Designing an Antibody Interface Against a CULT Domain-Containing Protein

The target, a bacterial CULT domain-containing protein, poses a mixed chemical problem. Its binding site combines greasy and aromatic side chains with polar ones, an acidic residue, and loops whose exposed backbone can form hydrogen bonds. A binder must cover the greasy parts without stranding charge there, and still satisfy the polar parts. The binder here is an antibody Fv, with a heavy and a light chain. All structures and outcomes below were computed from modelled interfaces; none was measured in an experiment.

Target sequence: MSSTITTTRTARVDRTPLLLREPRSSGGAGLPDTAPGDETEVKDAAPLVCRRCRTVITGRDQAIVVNDAHLHAFFNPAGVVYEIRCFRQAPGCFIHGRPTTEFTWFNGYSWQFCLCSTCMTHLGWFFSAADFSFYGLIGNRLDAG

Starting binder, heavy and light chains: VH: DVQLQESGPSLVKPSQTLSLTCSVTGDSITNQAWSWIRKFPGNRLEYMGYVTINGRAFYNPSLKSRISITRDTSKNQYYLDLNSVTTEDTATYYCANYNQEYWGQGTLVTVSA VL: DIVLTQSPATLSVTPGNSVSLSCRASQSLIMFLHWYQQKSHESPRLLIKYIFQRVSGIPSRFRGRGRGTRFRLSINSVETEDFGMYFCQQTFNFPFTFGGGTKLEIK

Predicted starting complex, target first:
């Protein structure tokens, strides 16, 4: 058992993350970022905000497919089910903790906790691999902005 | 309805600590995050840092260990301390909420011997 | 740090004419770009957030546009109250940074 540097208050036990499981599909690349900046593009860039404090976390245009799905349902050993959505970037997140592969939901990725940058609510995880990374955000902790 | 007001000295000597207070009225400081921003002569703005809803602070790396942002929720105030100032710290200092819709009027602080 | 380059540095305009101010970012900002106005002896005033969202109370003559690394603030039919400094700001990566400003002045 490695000394897991899970220093976030919302994560678990101080030694290991909870086991996460569950597939829906496999992943692909996100959308191209070719949309112009006129008003017809506003809907695609619509903000997603922290449900607790309304800080803007990401945009809907950041939604991507990972392991063939945007939406994934996973559970941890405590029986908590997380419905997570995948995003390319989430500037409103503060990434916390050392990367670890223990109990990762995405094979080949390490993860770190993602917290709201202003209220520190646990919003999900930052997943990283050699040349690719993404945010898995808990859908019911975000709202349309 | 939210109003912010900076207070503190207008003149500070080099090597001293610049200490400013932001007094907030119209809302509790525990309801959002709060920032310090400064404007140098020549119209250059610098985001100095912010304090989160739970009291954790984040600082611009350019200020390194010289900066401290704290708050006193019982007084509905938050504070800036900037250590070891030089003449290059002469600026107008603003407090603002995190999303920067509400700003104080600003206070000019001159660092001079 | 993300660099924001504003142009022109100074823009002289006769009231009633329209102008467009430019802000260019050193990397993509998604939607995390905001515009401020600062008149002499006043605090900055947020005009537009997230590229094109006018803040409550901002006149419709102010319009933002852009994406990625290129952004503009348009002011249709400039009024005498509009003269002053305009800054763009990014909140994509901390530390947040501002452009160098565009001074809008009477011709």
């Amino acid at each position: 058992m490695s000394s897991t540097i899970t220093t976030t208050r919302t994560a678990r036990v101080d030694r290991t993350p909870l086991l996460l499981r569950e597939p829906r599909s496999s992943g692909g690349a996100g959308l191209p970022d070719t949309a112009p900046g006129d008003e017809t593009e506003v809907k695609d860039a619509a903000p997603l905000v922290c449900r607790r404090c309304r800080t803007v976390i990401t945009g809907r245009d950041q939604a991507i497919v990972v392991n063939d799905a945007h939406l994934h349902a996973f559970f941890n050993p405590a029986g908590v089910v997380y419905e997570i959505r995948c995003f390319r970037q989430a500037p409103g997140c503060f990434i916390h903790g050392r990367p670890t592969t223990e109990f990762t939901w995405f094979n080949g990725y390490s993860w770190q906790f993602c917290l709201c940058s202003t209220c520190m609510t646990h919003l999900g995880w930052f997943f990283s691999a050699a040349d690719f990374s993404f945010y898995g955000l808990i859908g019911n902790r975000l709202d349309a902005g | 309805d939210v109003q912010l007001q900076e207070s503190g000295p207008s003149l500070v000597k080099p090597s001293q600590t610049l200490s400013l207070t932001c007094s907030v009225t119209g809302d509790s400081i525990t309801n959002q995050a709060w920032s310090w921003i400064r404007k140098f002569p020549g119209n250059r703005l610098e985001y100095m840092g912010y304090v989160t809803i739970n009291g954790r602070a984040f600082y611009n790396p350019s200020l390194k260990s010289r900066i401290s942002i704290t708050r006193d929720t019982s007084k509905n105030q938050y504070y800036l301390d900037l250590n070891s100032v030089t003449t290059e710290d002469t600026a107008t200092y603003y407090c603002a909420n995190y999303n920067q819709e509400y700003w104080g009027q600003g206070t000019l602080v001159t660092v001079s011997a | 740090d993300i660099v924001l380059t504003q142009s022109p540095a100074t823009l002289s305009v006769t009231p009633g004419n329209s102008v467009s101010l430019s802000c260019r970012a050193s990397q993509s900002l998604i939607m995390f770009l905001h515009w401020y106005q600062q008149k002499s002896h006043e605090s900055p005033r947020l005009l537009i957030k997230y590229i094109f969202q006018r803040v409550s109370g901002i006149p419709s003559r102010f319009r933002g546009r852009g994406r990625g690394t290129r952004f503009r603030l348009s002011i249709n039919s400039v009024e005498t109250e509009d003269f002053g400094m305009y800054f763009c700001q990014q909140t994509f990566n901390f530390p947040f940074t501002f452009g160098g400003g565009t001074k809008l002045e009477i011709k």

Residues are numbered sequentially along each chain. In the starting model, the heavy chain covers the target's S117 to M120 loop and nearby F94. Heavy Y50 uses its side chain to hydrogen-bond the backbone of S117, while heavy I53 pairs backbone to backbone with T118. The light chain covers a second patch: I30 meets target Q62, Q89 and P91, F32 meets V56 and P91, and F92 meets Q89 and P91. Each candidate below is compared with the working design, which changes only when a candidate is adopted.

1. Heavy R56W + light S28G, predicted binding outlook: likely positive. The candidate becomes the working design. Heavy R56, in CDR-H2, rests against target F94; W56 rests against M120 instead. A plausible reason is that a broad, uncharged aromatic suits this greasy area better than a charged arginine. Light position 28, in CDR-L1, has no steady target contact before or after, though the pairing leaves its share of the gain untested.

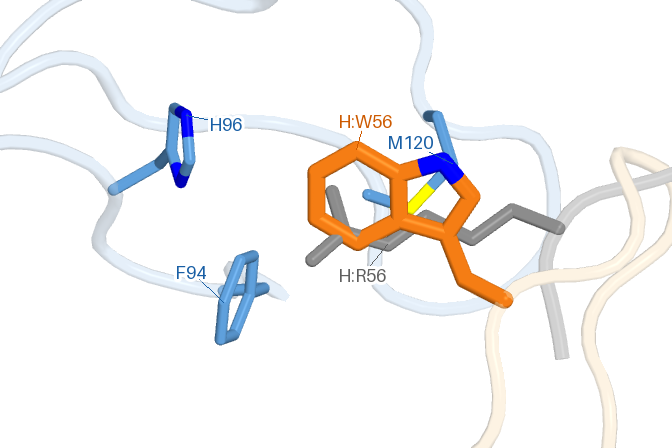
Heavy R56W near target F94, H96 and M120, with the old side chain in gray, the new one in orange and target residues in blue. These views use one predicted model apiece and draw its polar contacts as dashes; only those that persist from model to model count as bonds in the text.

2. With heavy N99S + light I51A + light V55A, binding is predicted to improve, and all three edits are carried forward. None of these positions, one in CDR-H3 and two in CDR-L2, holds a steady target contact before or after. The pose shifts, however, and light R67, a framework residue, gains a salt bridge with target D61. That pairing of opposite charges may contribute to the gain, but the contacts do not show which edit, if any, brings it about.

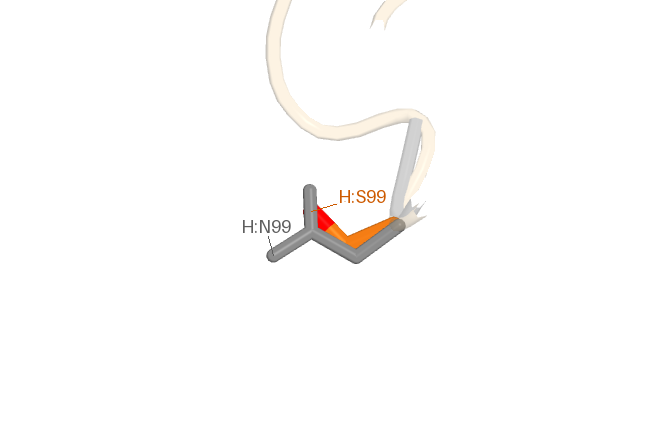
Heavy N99S, with the old binder laid onto the new pose; no target residue is close enough to be drawn.

3. Once light I30L + light Y50D is adopted, the binder is predicted to hold the target far more loosely, so the working design stays. In CDR-L1, L30 keeps I30's contacts with target Q62 and P91 but loses Q89. In CDR-L2, Y50 lies against target V56, which D50 hardly reaches. A short, charged side chain is probably a poor substitute for an aromatic ring beside valine. Light R67 also picks up a contact with target E41 as the pose moves, and the two edits cannot be judged separately.

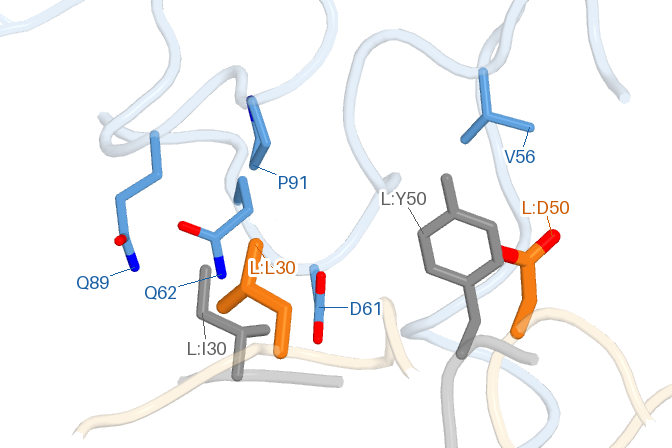
Light I30L and Y50D near target V56, D61, Q62, Q89 and P91.

4. Against the working design, heavy Y50N + heavy G55L is predicted to leave a much poorer binder, and it is set aside. Both positions are in CDR-H2. Y50's side-chain hydrogen bond to the backbone of target S117 disappears, and N50 makes no steady contact in its place; asparagine is polar but shorter, which may be why. G55 only grazes target T10 and A11, and L55 loses even that.

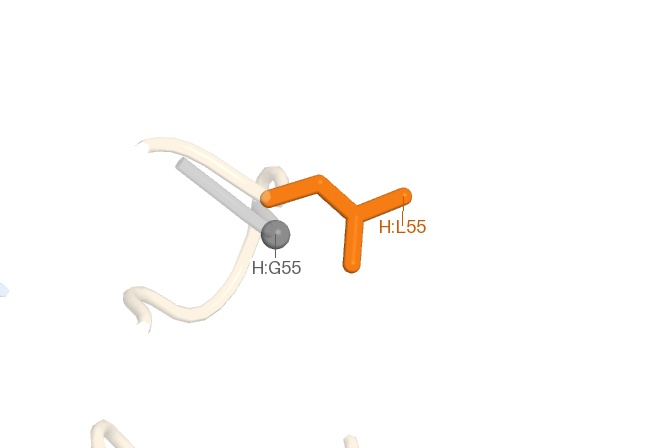
Heavy G55L, with the old binder laid onto the new pose; no target residue is close enough to be drawn.

5. The heavy Y50S + heavy I53H + light I30Q form of the binder is predicted to grip the target far less tightly, and the working design is kept. Before the edits, Y50 bonds to the backbone of S117, I53 pairs with T118 and touches C119, and I30 covers Q62, Q89 and P91. Afterward the model finds no reliable placement, so the new contacts cannot be read. Swapping two greasy side chains for polar ones may be part of the trouble.

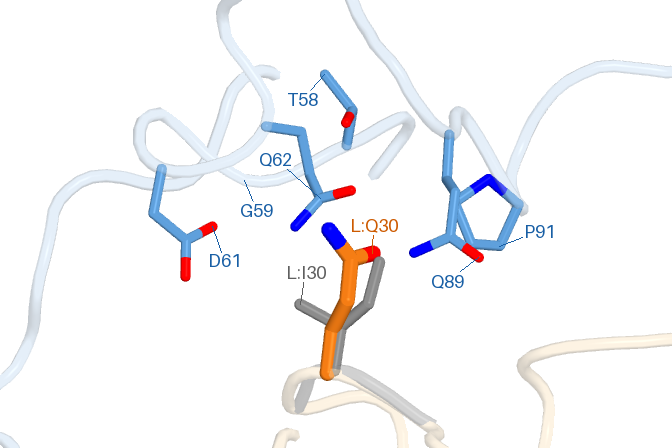
Light I30Q, laid onto the earlier design's pose, near target T58, G59, D61, Q62, Q89 and P91.

6. The heavy T52I + light I30R + light F92M change is predicted to hurt binding badly, and it is not adopted. In the working design, T52 touches target T118 and M120, while light I30 and F92 share Q89 and P91. The variant has no trustworthy pose from which to read replacements. Putting a charged arginine where isoleucine sat is a likely handicap, though the other two edits may matter as well.

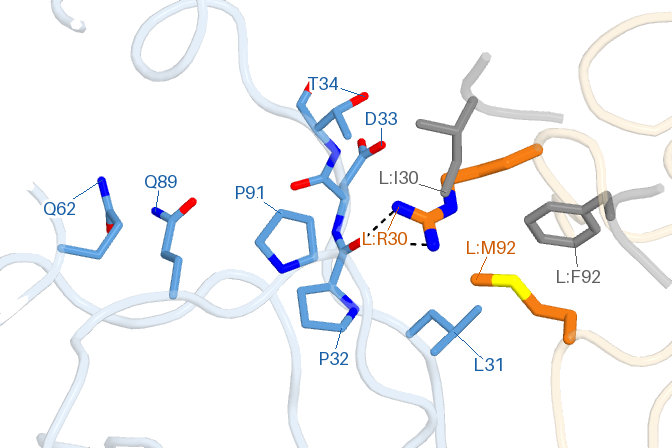
Light I30R and F92M near target L31, P32, D33, T34, Q62, Q89 and P91.

7. Heavy Y50L + heavy G55Y + light F32N, predicted binding outlook: likely strongly negative. The working design is unchanged. Leucine cannot offer the side-chain hydrogen bond that Y50 makes to S117's backbone, and N32 gives up the aromatic ring that F32 sets against target V56 and P91. Either loss could weaken the complex. With the modelled placement itself uncertain, the effect of the bulkier Y55 cannot be told.

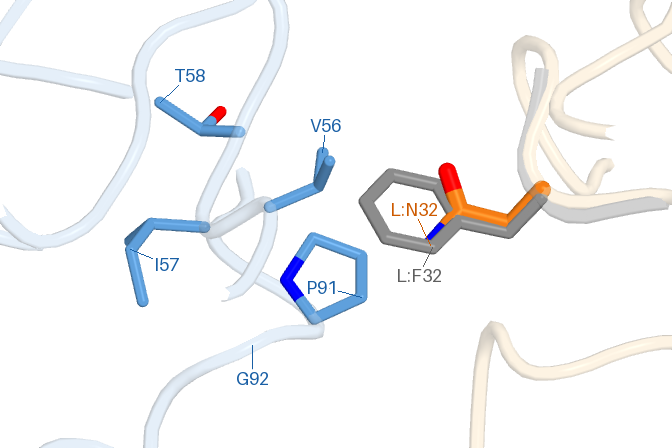
Light F32N, laid onto the earlier design's pose, near target V56, I57, T58, P91 and G92.

8. With heavy Y50N + heavy Y98M, binding is predicted to weaken greatly, and the candidate is dropped. N50 again makes no steady contact where Y50 bonded to S117. In CDR-H3, Y98 sits against target T118, whereas M98 only brushes S117 and T118. The pose shifts, and heavy T52 and I53 lose their contacts with T118, including I53's backbone pairing. Losing two tyrosines probably loosens the hold on this loop, but their shares cannot be separated.

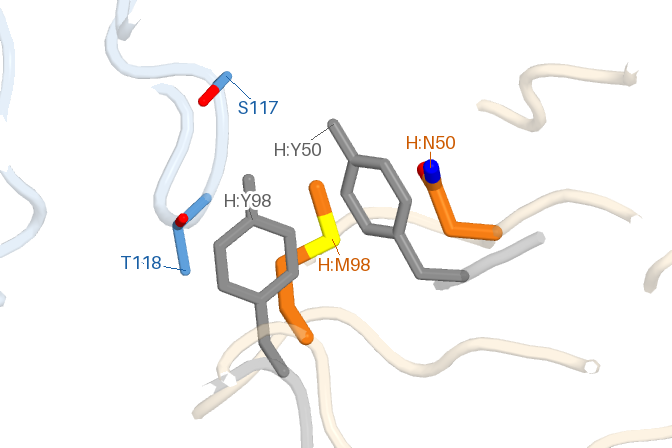
Heavy Y98M and Y50N near target S117 and T118.

9. Once heavy A33R + heavy A57V is adopted, the binder is predicted to hold the target far more loosely; the working design remains. R33, in CDR-H1, still touches target T118 and adds a hydrogen bond to it, and V57 reaches T8. Yet Y50's bond to S117, I53's backbone pairing with T118 and its contact with C119 are all lost. Arginine's size, in place of small alanine, may be what disturbs its neighbors.

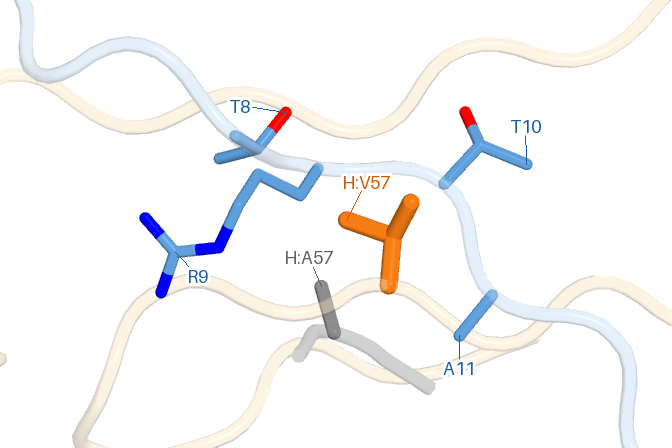
Heavy A57V near target T8, R9, T10 and A11.

10. Against the working design, heavy N54V + heavy F58M is predicted to leave the binder about as good as before, and the edits are not carried forward. In CDR-H2, V54 keeps N54's contact with target M120. M58 keeps F58's contact with F94 but loses the one with M120. Both new side chains are uncharged and greasy, which probably suits these neighbors well enough.

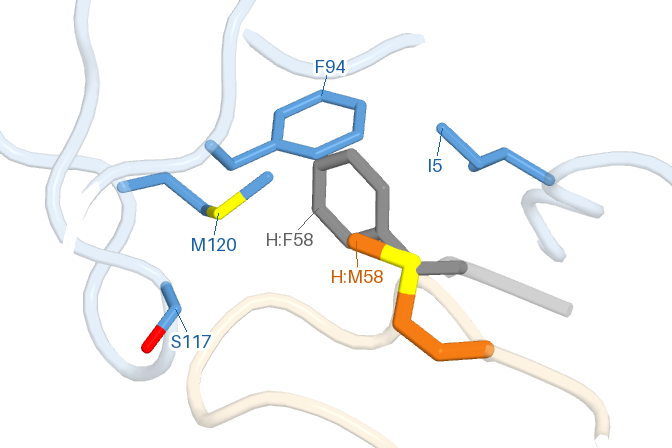
Heavy F58M near target I5, F94, S117 and M120.

11. The heavy Y50K + light I30M form of the binder is predicted to grip the target less tightly, a plain loss, and it is rejected. The listed contacts explain little. K50 keeps the side-chain hydrogen bond to S117's backbone, and M30 still covers Q62, Q89 and P91. The pose moves, though, and heavy A33 loses its contact with T118. The positive charge that lysine brings is one possible cost.

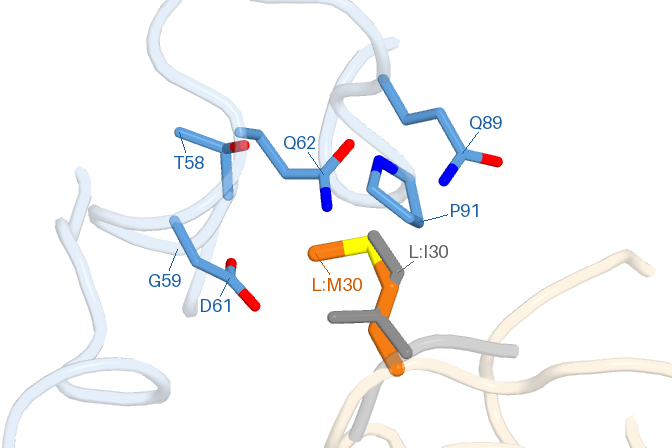
Light I30M near target T58, G59, D61, Q62, Q89 and P91.

12. The heavy G55P + heavy Y98E + light T91V change is predicted to hurt binding badly, so the working design stays. E98 still touches target T118, but A33 loses its contact there and I53 its backbone pairing. P55 and V91 lose only glancing contacts, while heavy W56 gains one with target L115. Glutamate's negative charge may fit poorly where an aromatic ring sat, though proline could also have contributed.

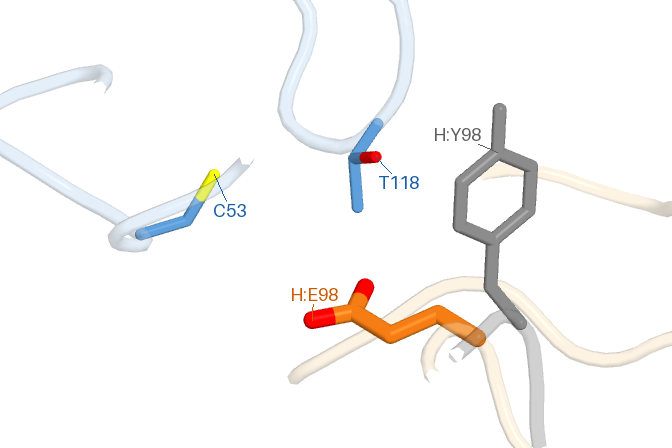
Heavy Y98E, with the old binder laid onto the new pose, near target C53 and T118.

13. Heavy A33N + light I30D + light F32L, predicted binding outlook: likely strongly negative. The candidate is set aside. A33 touches T118, I30 covers Q62, Q89 and P91, and F32 covers V56 and P91, but the model gives no dependable view of what replaces them. Aspartate puts a charge where a greasy side chain was, a probable penalty. F32L stays greasy but loses the ring, and its own effect is hidden by the other edits.

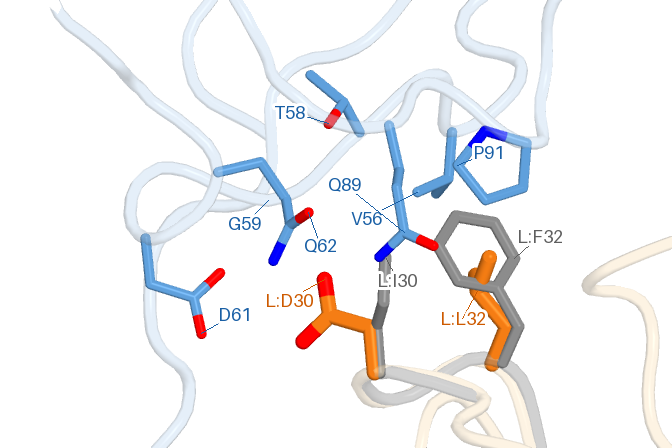
Light I30D and F32L, laid onto the earlier design's pose, near target V56, T58, G59, D61, Q62, Q89 and P91.

14. With heavy I53M + light F52G, binding is predicted to improve, and this candidate becomes the working design. M53 keeps the backbone pairing with T118 and the contacts with T118 and C119; its longer, flexible, still greasy side chain may fit a little better. In CDR-L2, G52 gives up F52's contact with target V42, evidently without a net cost in this pairing. The pose also shifts, so neither edit can claim the gain alone.

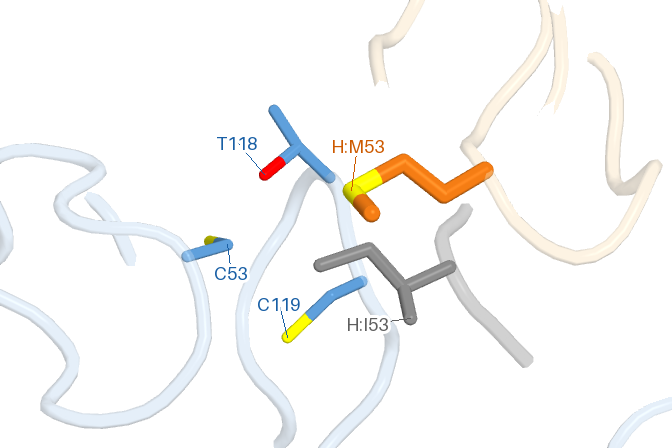
Heavy I53M near target C53, T118 and C119.

15. Once heavy W56F + light F32N is adopted, the binder is predicted to hold the target far more loosely, so it is not kept. By now W56 spans target T10, A11, F94, H96 and M120. Phenylalanine is aromatic but smaller, and may not cover as much. N32 replaces the ring facing V56 and P91 with a polar group. No reliable pose emerges, so the blame cannot be divided.

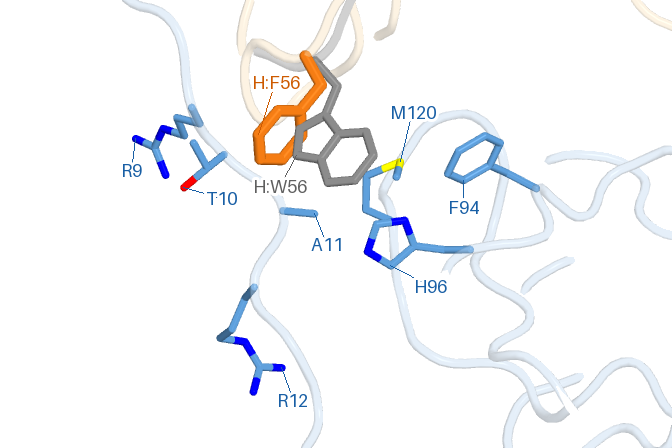
Heavy W56F, laid onto the earlier design's pose, near target R9, T10, A11, R12, F94, H96 and M120.

16. Against the working design, heavy Y50L + light I30V is predicted to leave a much poorer binder, and it is discarded. L50 merely grazes target F94 and loses the bond to S117's backbone. Heavy Y98 gains a hydrogen bond to S117, but W56 loses F94. V30 keeps Q62 and loses Q89 and P91, perhaps because valine is shorter than isoleucine.

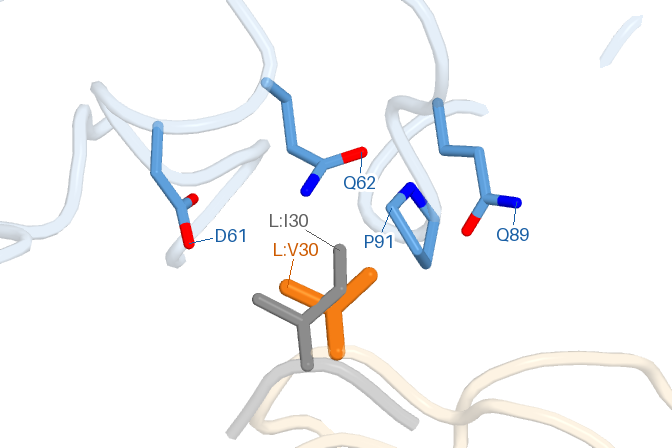
Light I30V near target D61, Q62, Q89 and P91.

17. The light M31A + light F32S + light Y50V form of the binder is predicted to grip the target far less tightly, and the working design stands. M31 touches target P47, F32 covers V56 and P91, and Y50 also meets V56. All three replacements are smaller, so the light chain probably covers less greasy surface, although the uncertain pose prevents a direct check.

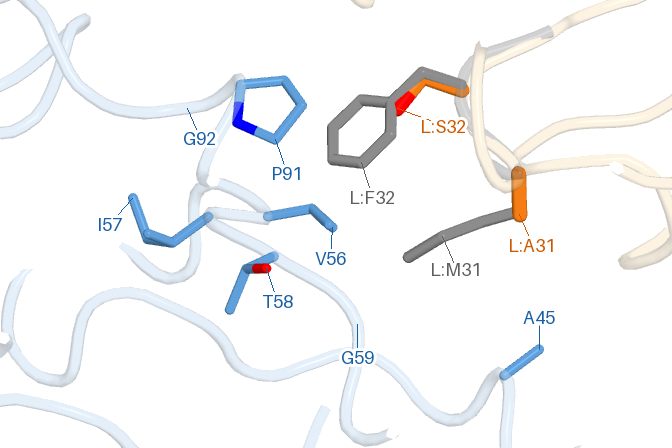
Light F32S and M31A, laid onto the earlier design's pose, near target A45, V56, I57, T58, G59, P91 and G92.

The best design overall is the one adopted in candidate 14, carrying heavy R56W, N99S and I53M with light S28G, I51A, V55A, F52G. It is predicted to bind far better than the starting binder.

Final binder, heavy and light chains: VH: DVQLQESGPSLVKPSQTLSLTCSVTGDSITNQAWSWIRKFPGNRLEYMGYVTMNGWAFYNPSLKSRISITRDTSKNQYYLDLNSVTTEDTATYYCANYSQEYWGQGTLVTVSA VL: DIVLTQSPATLSVTPGNSVSLSCRASQGLIMFLHWYQQKSHESPRLLIKYAGQRASGIPSRFRGRGRGTRFRLSINSVETEDFGMYFCQQTFNFPFTFGGGTKLEIK

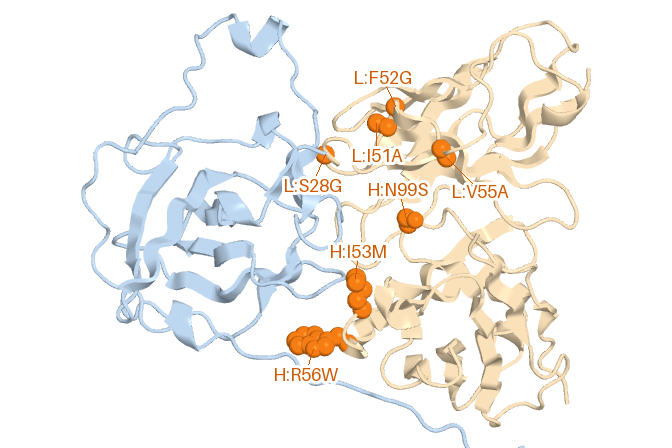
The whole final complex, with the target in pale blue, the binder in pale orange and the side chains that differ from the start as orange spheres.

What this target wants from a binder, as far as the predictions go, is a heavy chain anchored on the S117 to M120 loop and a light chain covering the patch around V56, Q62, Q89 and P91. On the heavy chain, they favor keeping Y50, whose side chain bonds to S117's backbone. N, S, L and K all appear in weaker candidates, and K does so even with that bond intact. Position 53 favors a greasy side chain, I or M, that preserves the backbone pairing with T118. Position 56 favors a large aromatic, with W the best supported. A small residue at 33 and a tyrosine at 98 also look preferable, while 54 and 58 seem to tolerate greasy swaps.

On the light chain, the predictions favor I30, the aromatic rings of F32 and Y50, and R67 facing D61. Every replacement tried at 30, greasy ones included, belongs to a weaker candidate. The main things to avoid are charge at light 30 or 50 and at heavy 98, and loss of the ring at light 32. Because every candidate combined edits, these remain leanings rather than proven rules for single positions.